# A helical minibinder against a cyanobacterial STAS domain

The starting design is a 75-residue minibinder that lays two helices against a helical face of its target, a STAS domain-containing protein from Cyanophyceae.

Target sequence: MQLSRLVYSYRYDLSISEPLTSMTESAELEVKDNEYCVRYHPETKTITFQGELQLSGMDEYAPIMSLLDEVVNQEPPVLTLDLRKLEFLNSSGVNVLLSLVIKVRDKKTMQLMVEGSENIFWQSRSLNNIKRLMPTAQLNFT

Starting design: SDIQYYIDGLKALLANGKISSKTFQEIFKAFIADAIEEEGIEELEPYLVGYPTFEEAKNAAREAVEVLEKAKRAQ

On the binder's first helix, Tyr6, Leu10 and Leu13 gather around target Asn95. On the second, Ile27 and Phe31 cover a largely nonpolar patch around target Leu98 and Ile102. Further along that helix, Asp34, Glu37 and Glu39 pair with the target's Arg125 and Arg132.

Structures and outcomes alike are computed here, and none comes from an assay. Each step edits the current lead, the best design so far, which at first is the starting design.

## The middle of the second helix

In the A30N variant, the interaction with the target is predicted to weaken. Binder Ala30 fits against target Asn129, Arg132 and Leu133, whereas the asparagine variant cannot be placed with confidence. A larger, polar side chain probably suits this close approach less well than a methyl group, and alanine stays.

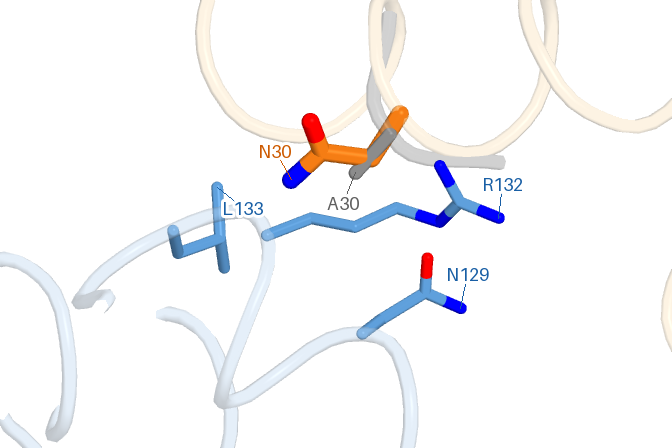
A30N is laid onto the earlier design's pose, with the old side chain gray, the new one orange, and target Asn129, Arg132 and Leu133 blue. In every panel, a dashed line is a polar contact in that particular model; the discussion ignores those that don't recur across predictions.

As for I27Q, the variant is predicted to bind about as well as the current lead. Binder Ile27 rests on target Leu98, Ser99 and Ile102. Glutamine, in a different pose, meets target Phe88 and Asn90 and hydrogen-bonds to the backbone of Ser91. The tie therefore does not show that the original patch accepts a polar group, and the edit is not kept.

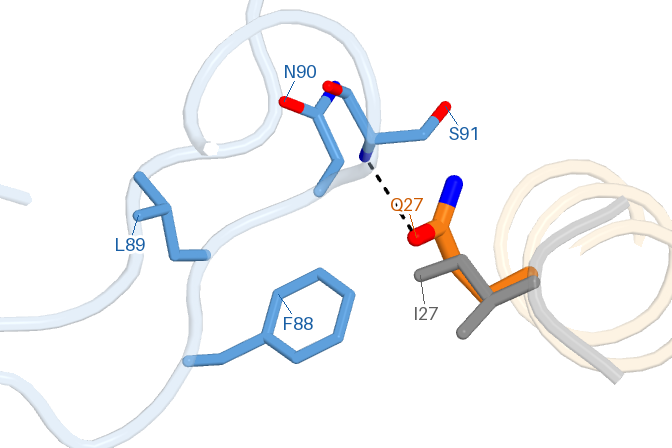
I27Q is shown near target Phe88, Leu89, Asn90 and Ser91, with the old binder laid onto the variant's pose.

With F31Y, the binder's predicted hold on the target tightens greatly. Like phenylalanine, binder Tyr31 lies against target Asn95 and Leu98, but it adds a hydrogen bond to Asn95. Tyrosine seems to suit this boundary between polar and nonpolar surface by serving both. Other contacts adjust: binder Lys18 reaches target Met58, while binder Glu39 gives up its salt bridge to target Arg125. This variant becomes the current lead.

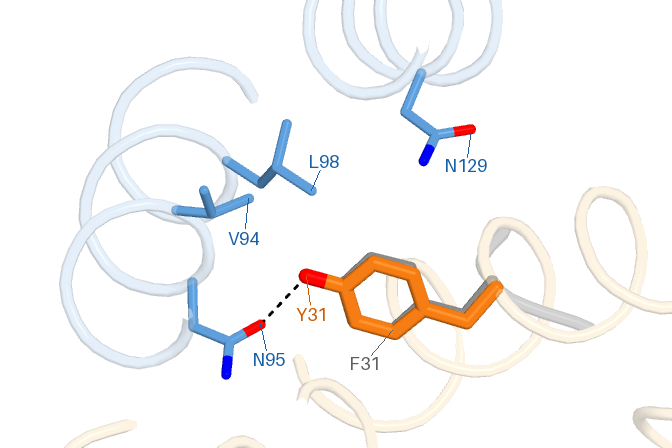
F31Y is shown with target Val94, Asn95, Leu98 and Asn129.

In the Y31M variant, the modelled interaction is greatly weakened. Methionine has neither the flat ring nor the hydroxyl that binder Tyr31 presents to target Asn95 and Leu98, and no reliable pose emerges. A flexible, nonpolar chain is apparently not enough, so tyrosine remains.

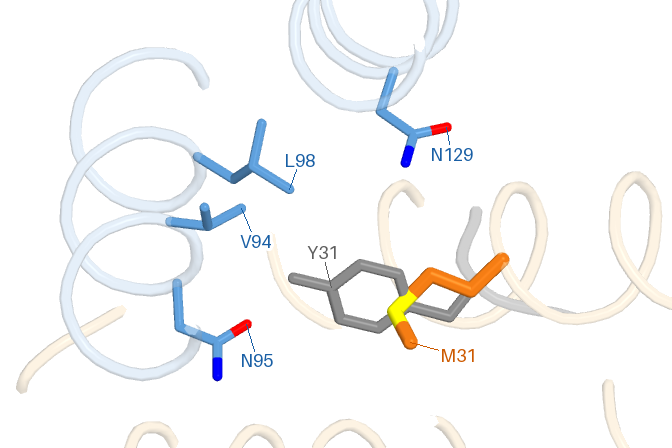
Y31M is laid onto the earlier design's pose beside target Val94, Asn95, Leu98 and Asn129.

## The charged rim and the first helix

As for D2P/L10F/D34E, the variant is expected to bind far more loosely. In the current lead, binder Asp2 pairs with target Arg125, binder Leu10 touches target Asn95, and binder Asp34 engages target Arg125, Asn129 and Arg132. The variant has no dependable placement. A lost charge, a bulkier ring or a longer acid could each be responsible, and all are discarded.

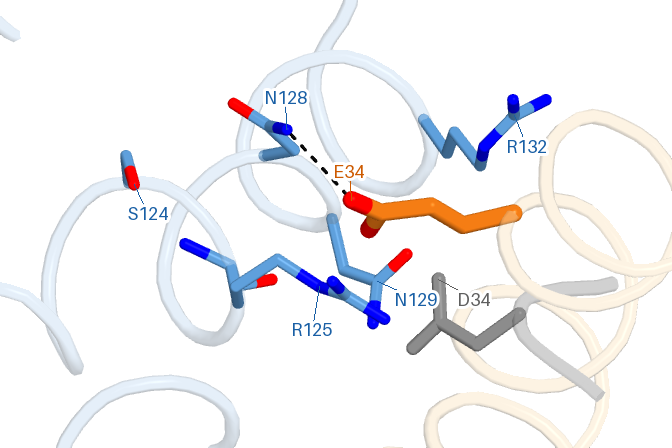
D34E is shown with target Ser124, Arg125, Asn128, Asn129 and Arg132.

With G9S/K22R/A33K, the computed hold tightens greatly. Binder Gly9 only grazes target Asn95, whereas serine sits against target Ser91 and hydrogen-bonds to it. Binder Arg22 keeps the lysine's salt bridge to target Asp106, still close to the like charge of Arg105, and binder Lys33 touches target Arg132 as alanine does. Elsewhere, binder Ala30 gains contact with target Leu133, and binder Asp2 loses its pairing with target Arg125. The serine's bond is a plausible contributor, but no edit is tested alone. All three pass into the current lead.

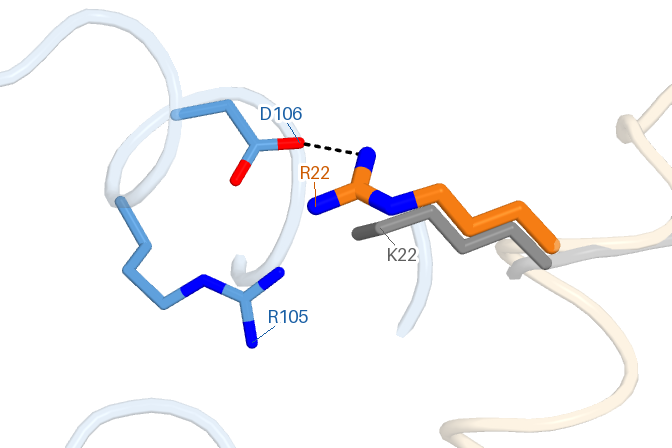
K22R is shown with target Arg105 and Asp106.

## The connecting loop and the central patch

In the K18Y variant, the predicted interaction is much weaker. Binder Lys18 extends from the loop to target Met58 and Met65, and with tyrosine there the pose becomes uncertain. A rigid ring may fit the methionines less readily than lysine's slender chain. The edit is dropped.

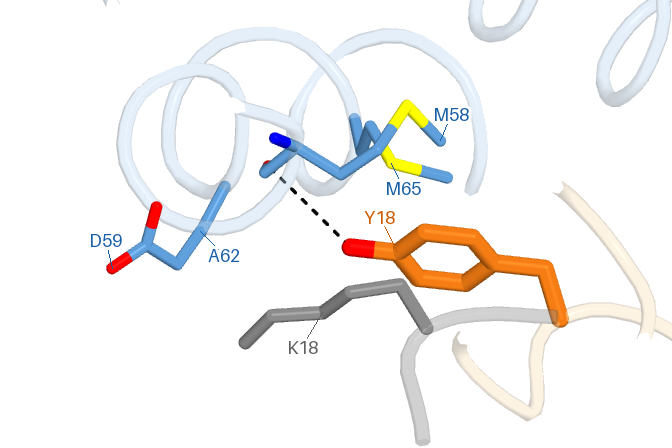
K18Y is shown with target Met58, Asp59, Ala62 and Met65.

As for Y31T, the variant is predicted to bind far more loosely. Binder Tyr31 reaches target Asn95 and Leu98, but threonine makes no lasting contact. The pose shifts, and binder Tyr6 loses target Ser91, Val94 and Asn95. A hydroxyl on so short a side chain presumably cannot span the gap, and the current lead stands.

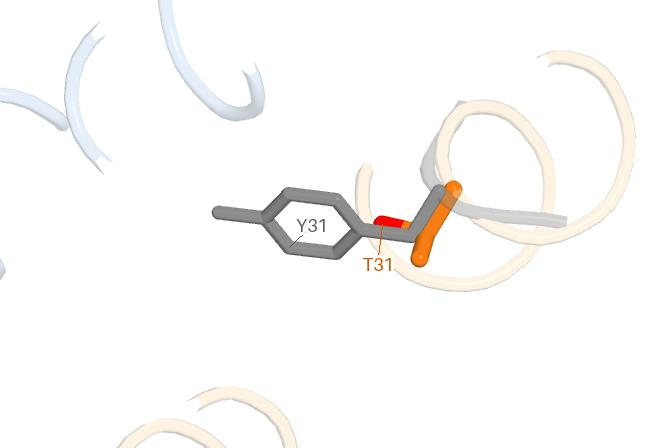
Y31T is shown with the old binder laid onto the variant's pose and no target residue near enough to draw.

With K18L, the modelled hold loosens sharply. Leucine keeps the lysine's contacts with target Met58 and Met65 and adds Ser99, but the binder sits differently. The local contacts do not explain the loss, since leucine would ordinarily suit methionine neighbours. Lysine is retained.

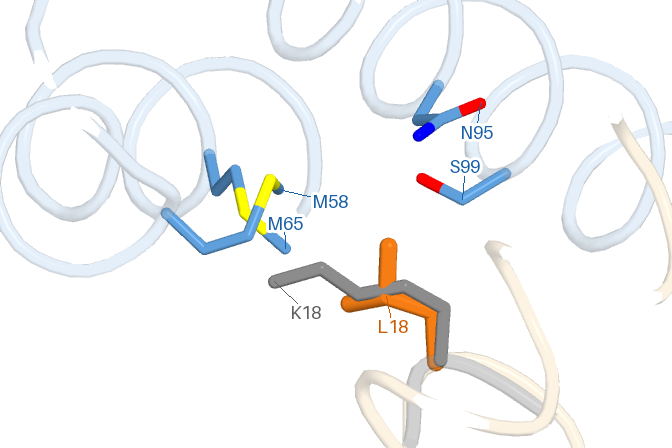
K18L is shown near target Met58, Met65, Asn95 and Ser99, with the old binder laid onto the variant's pose.

In the I19S/Y31Q/D34Y variant, the interaction is predicted to weaken greatly. Binder position 19 loses its faint touch on target Ser99. Binder Gln31 hydrogen-bonds to target Asn95 and Asn129 but lacks the ring's packing on Leu98. Binder Tyr34 hydrogen-bonds to target Asn128 and the Arg125 backbone, replacing the aspartate's salt bridges to Arg125 and Arg132. The new bonds seem not to repay the lost packing and charge, though the effects cannot be separated. None of these edits is kept.

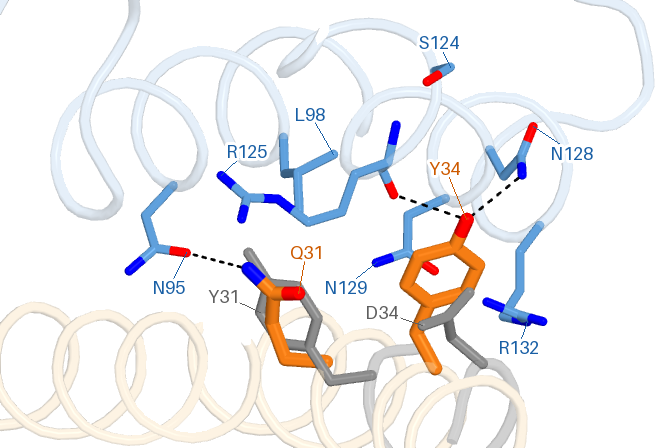
Y31Q and D34Y are shown with target residues including Asn95, Leu98, Arg125, Asn128, Asn129 and Arg132.

## The flanks and inner faces of both helices

As for Y5Q, the variant is expected to bind much more loosely. Binder Tyr5 only brushes target Ser91, yet the glutamine variant finds no convincing pose. So slight a contact does not account for the result, although the ring might support the binder's own fold. Tyrosine stays.

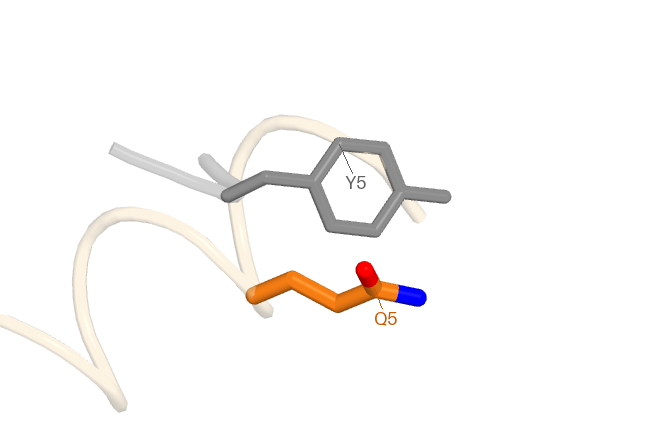
Y5Q is laid onto the earlier design's pose, with no target residue near enough to draw.

With E26Q/I27V/E38D, the predicted hold loosens greatly. Binder Gln26 still touches target Ile102, but a hydrogen bond replaces the salt bridge to Arg105. Binder Val27 keeps target Leu98 while losing Ser99 and Ile102, and binder Asp38 lacks the glutamate's marginal contact with target Arg125 and Arg132. Binder Tyr6 also loses its contacts. Reduced packing and charge pairing may both matter, and the set is rejected.

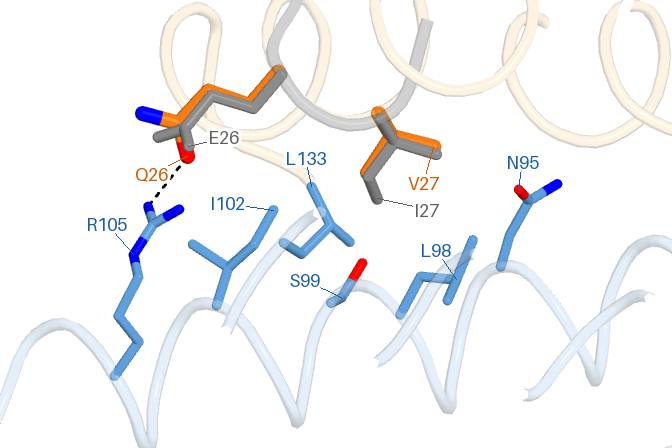
E26Q and I27V are shown with target residues including Leu98, Ser99, Ile102 and Arg105.

In the S9G/L10I/I27L variant, the computed interaction is far weaker. Returning binder position 9 to glycine removes the hydrogen bond to target Ser91. Binder Ile10 still meets target Asn95, while binder Leu27 keeps target Leu98 and Ile102 but loses Ser99. The result fits a useful role for the serine, although altered branching at the other positions could also be costly. The current lead is unchanged.

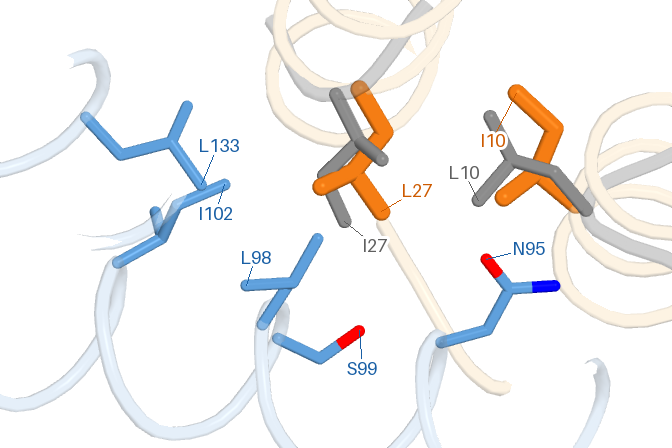
L10I and I27L are shown with target Asn95, Leu98, Ser99, Ile102 and Leu133.

As for N16W, the variant is predicted to bind far more loosely. Binder Asn16 scarcely reaches target Met58, whereas tryptophan spreads over Met58, Met65 and Val96 in a different pose. Accommodating the large ring may draw the binder away from a better overall fit, and the edit is set aside.

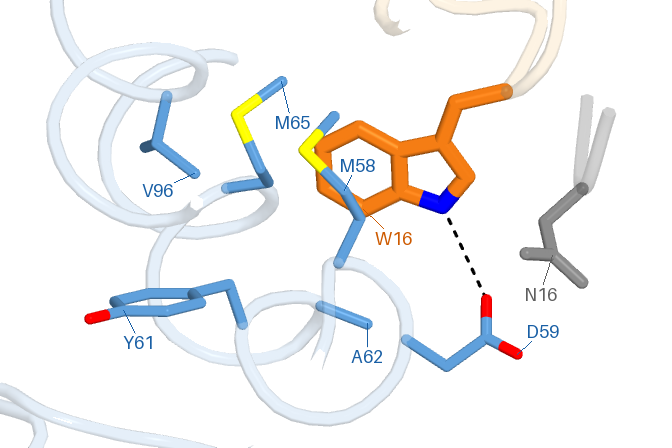
N16W is shown with target residues including Met58, Met65 and Val96.

With S1Q/I3E/L13W, the modelled hold loosens sharply. Binder positions 1 and 3 lose their glancing contact with target Arg125. Binder Trp13 touches and hydrogen-bonds to target Asn95 but gives up the leucine's contact with Met58. Binder Ser9 also parts from target Ser91, and binder Lys18 from target Met65. The indole's bulk may disturb these neighbours, though it is not tested alone. The edits are not carried forward.

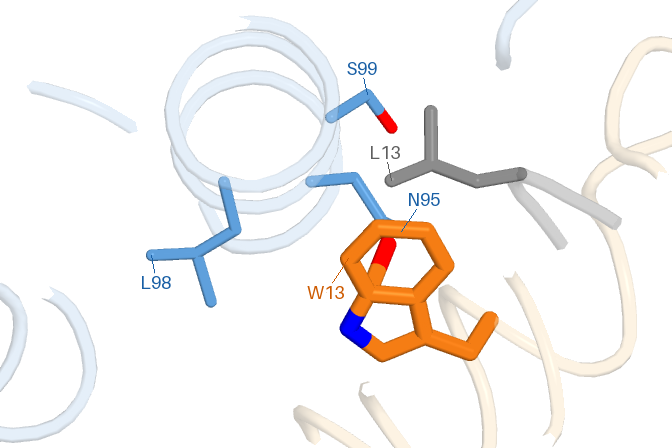
L13W is shown near target Asn95, Leu98 and Ser99, with the old binder laid onto the variant's pose.

In the I19V/I27V/E37R variant, the predicted interaction is greatly weakened. Binder position 19 still only skims target Ser99. Binder Val27 again loses target Ser99 and Ile102, and binder Tyr6 again comes away. Binder Arg37 puts a positive charge beside target Arg132, where glutamate forms a salt bridge. Repulsion and thinner packing are both plausible causes, and the current lead remains.

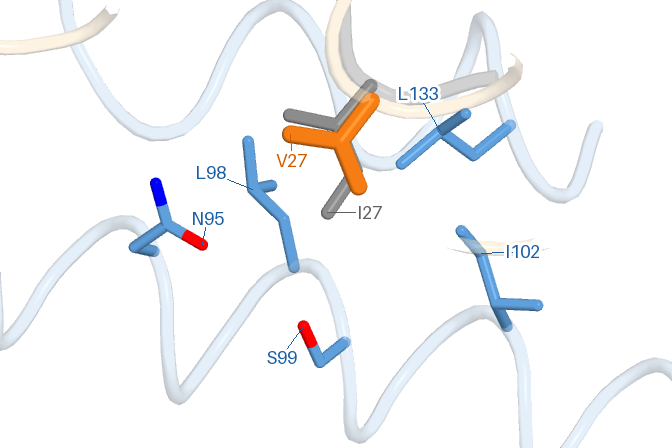
I27V is shown with target Asn95, Leu98, Ser99, Ile102 and Leu133.

## The interface as a whole

The best design carries G9S/K22R/F31Y/A33K and is predicted to bind far better than the starting design.

Final sequence: SDIQYYIDSLKALLANGKISSRTFQEIFKAYIKDAIEEEGIEELEPYLVGYPTFEEAKNAAREAVEVLEKAKRAQ

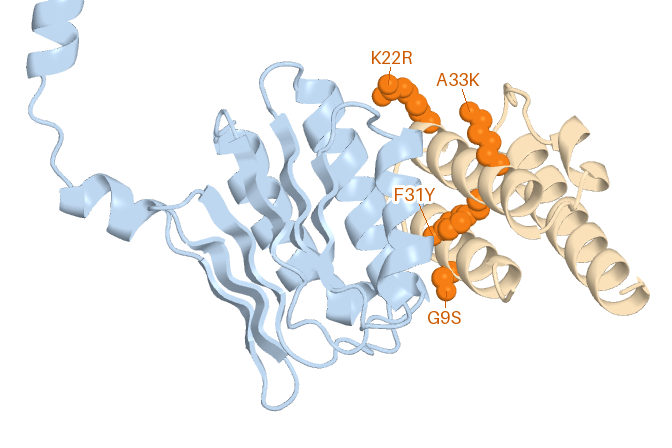
The final complex is shown with the target pale blue, the binder pale orange, and the side chains changed by G9S/K22R/F31Y/A33K as orange spheres.

The predictions favor a binder that covers target Leu98 and Ile102 while offering hydrogen bonds around Asn95 and Ser91. The clearest preference is for tyrosine at binder position 31, which combines ring packing with a bond to target Asn95 and outperforms phenylalanine, methionine and threonine. Around it, the favored binder keeps a small Ala30, aliphatic Leu10, Leu13 and Ile27, aromatic Tyr5 and Tyr6, and a hydrogen-bonding Ser9. Support for positions 9, 10 and 13 comes only from combined edits, Tyr6 is never edited, and glutamine ties with isoleucine at position 27 in another pose.

At the rim, the favored design sets acids at binder positions 26, 34, 37 and 39 against target Arg105, Arg125 and Arg132. It pairs binder Arg22 with target Asp106 and lays the flexible binder Lys18 across target Met58 and Met65.

The predictions argue against removing the ring at binder position 5 or 31, placing asparagine at 30, tryptophan at 16, or leucine or tyrosine at 18. Less directly, they discourage shortening binder Ile27 and neutralizing or reversing the rim acids. Several variants gain local contacts while the binder moves or loses contacts elsewhere, so a new contact is best judged by what happens to the whole interface.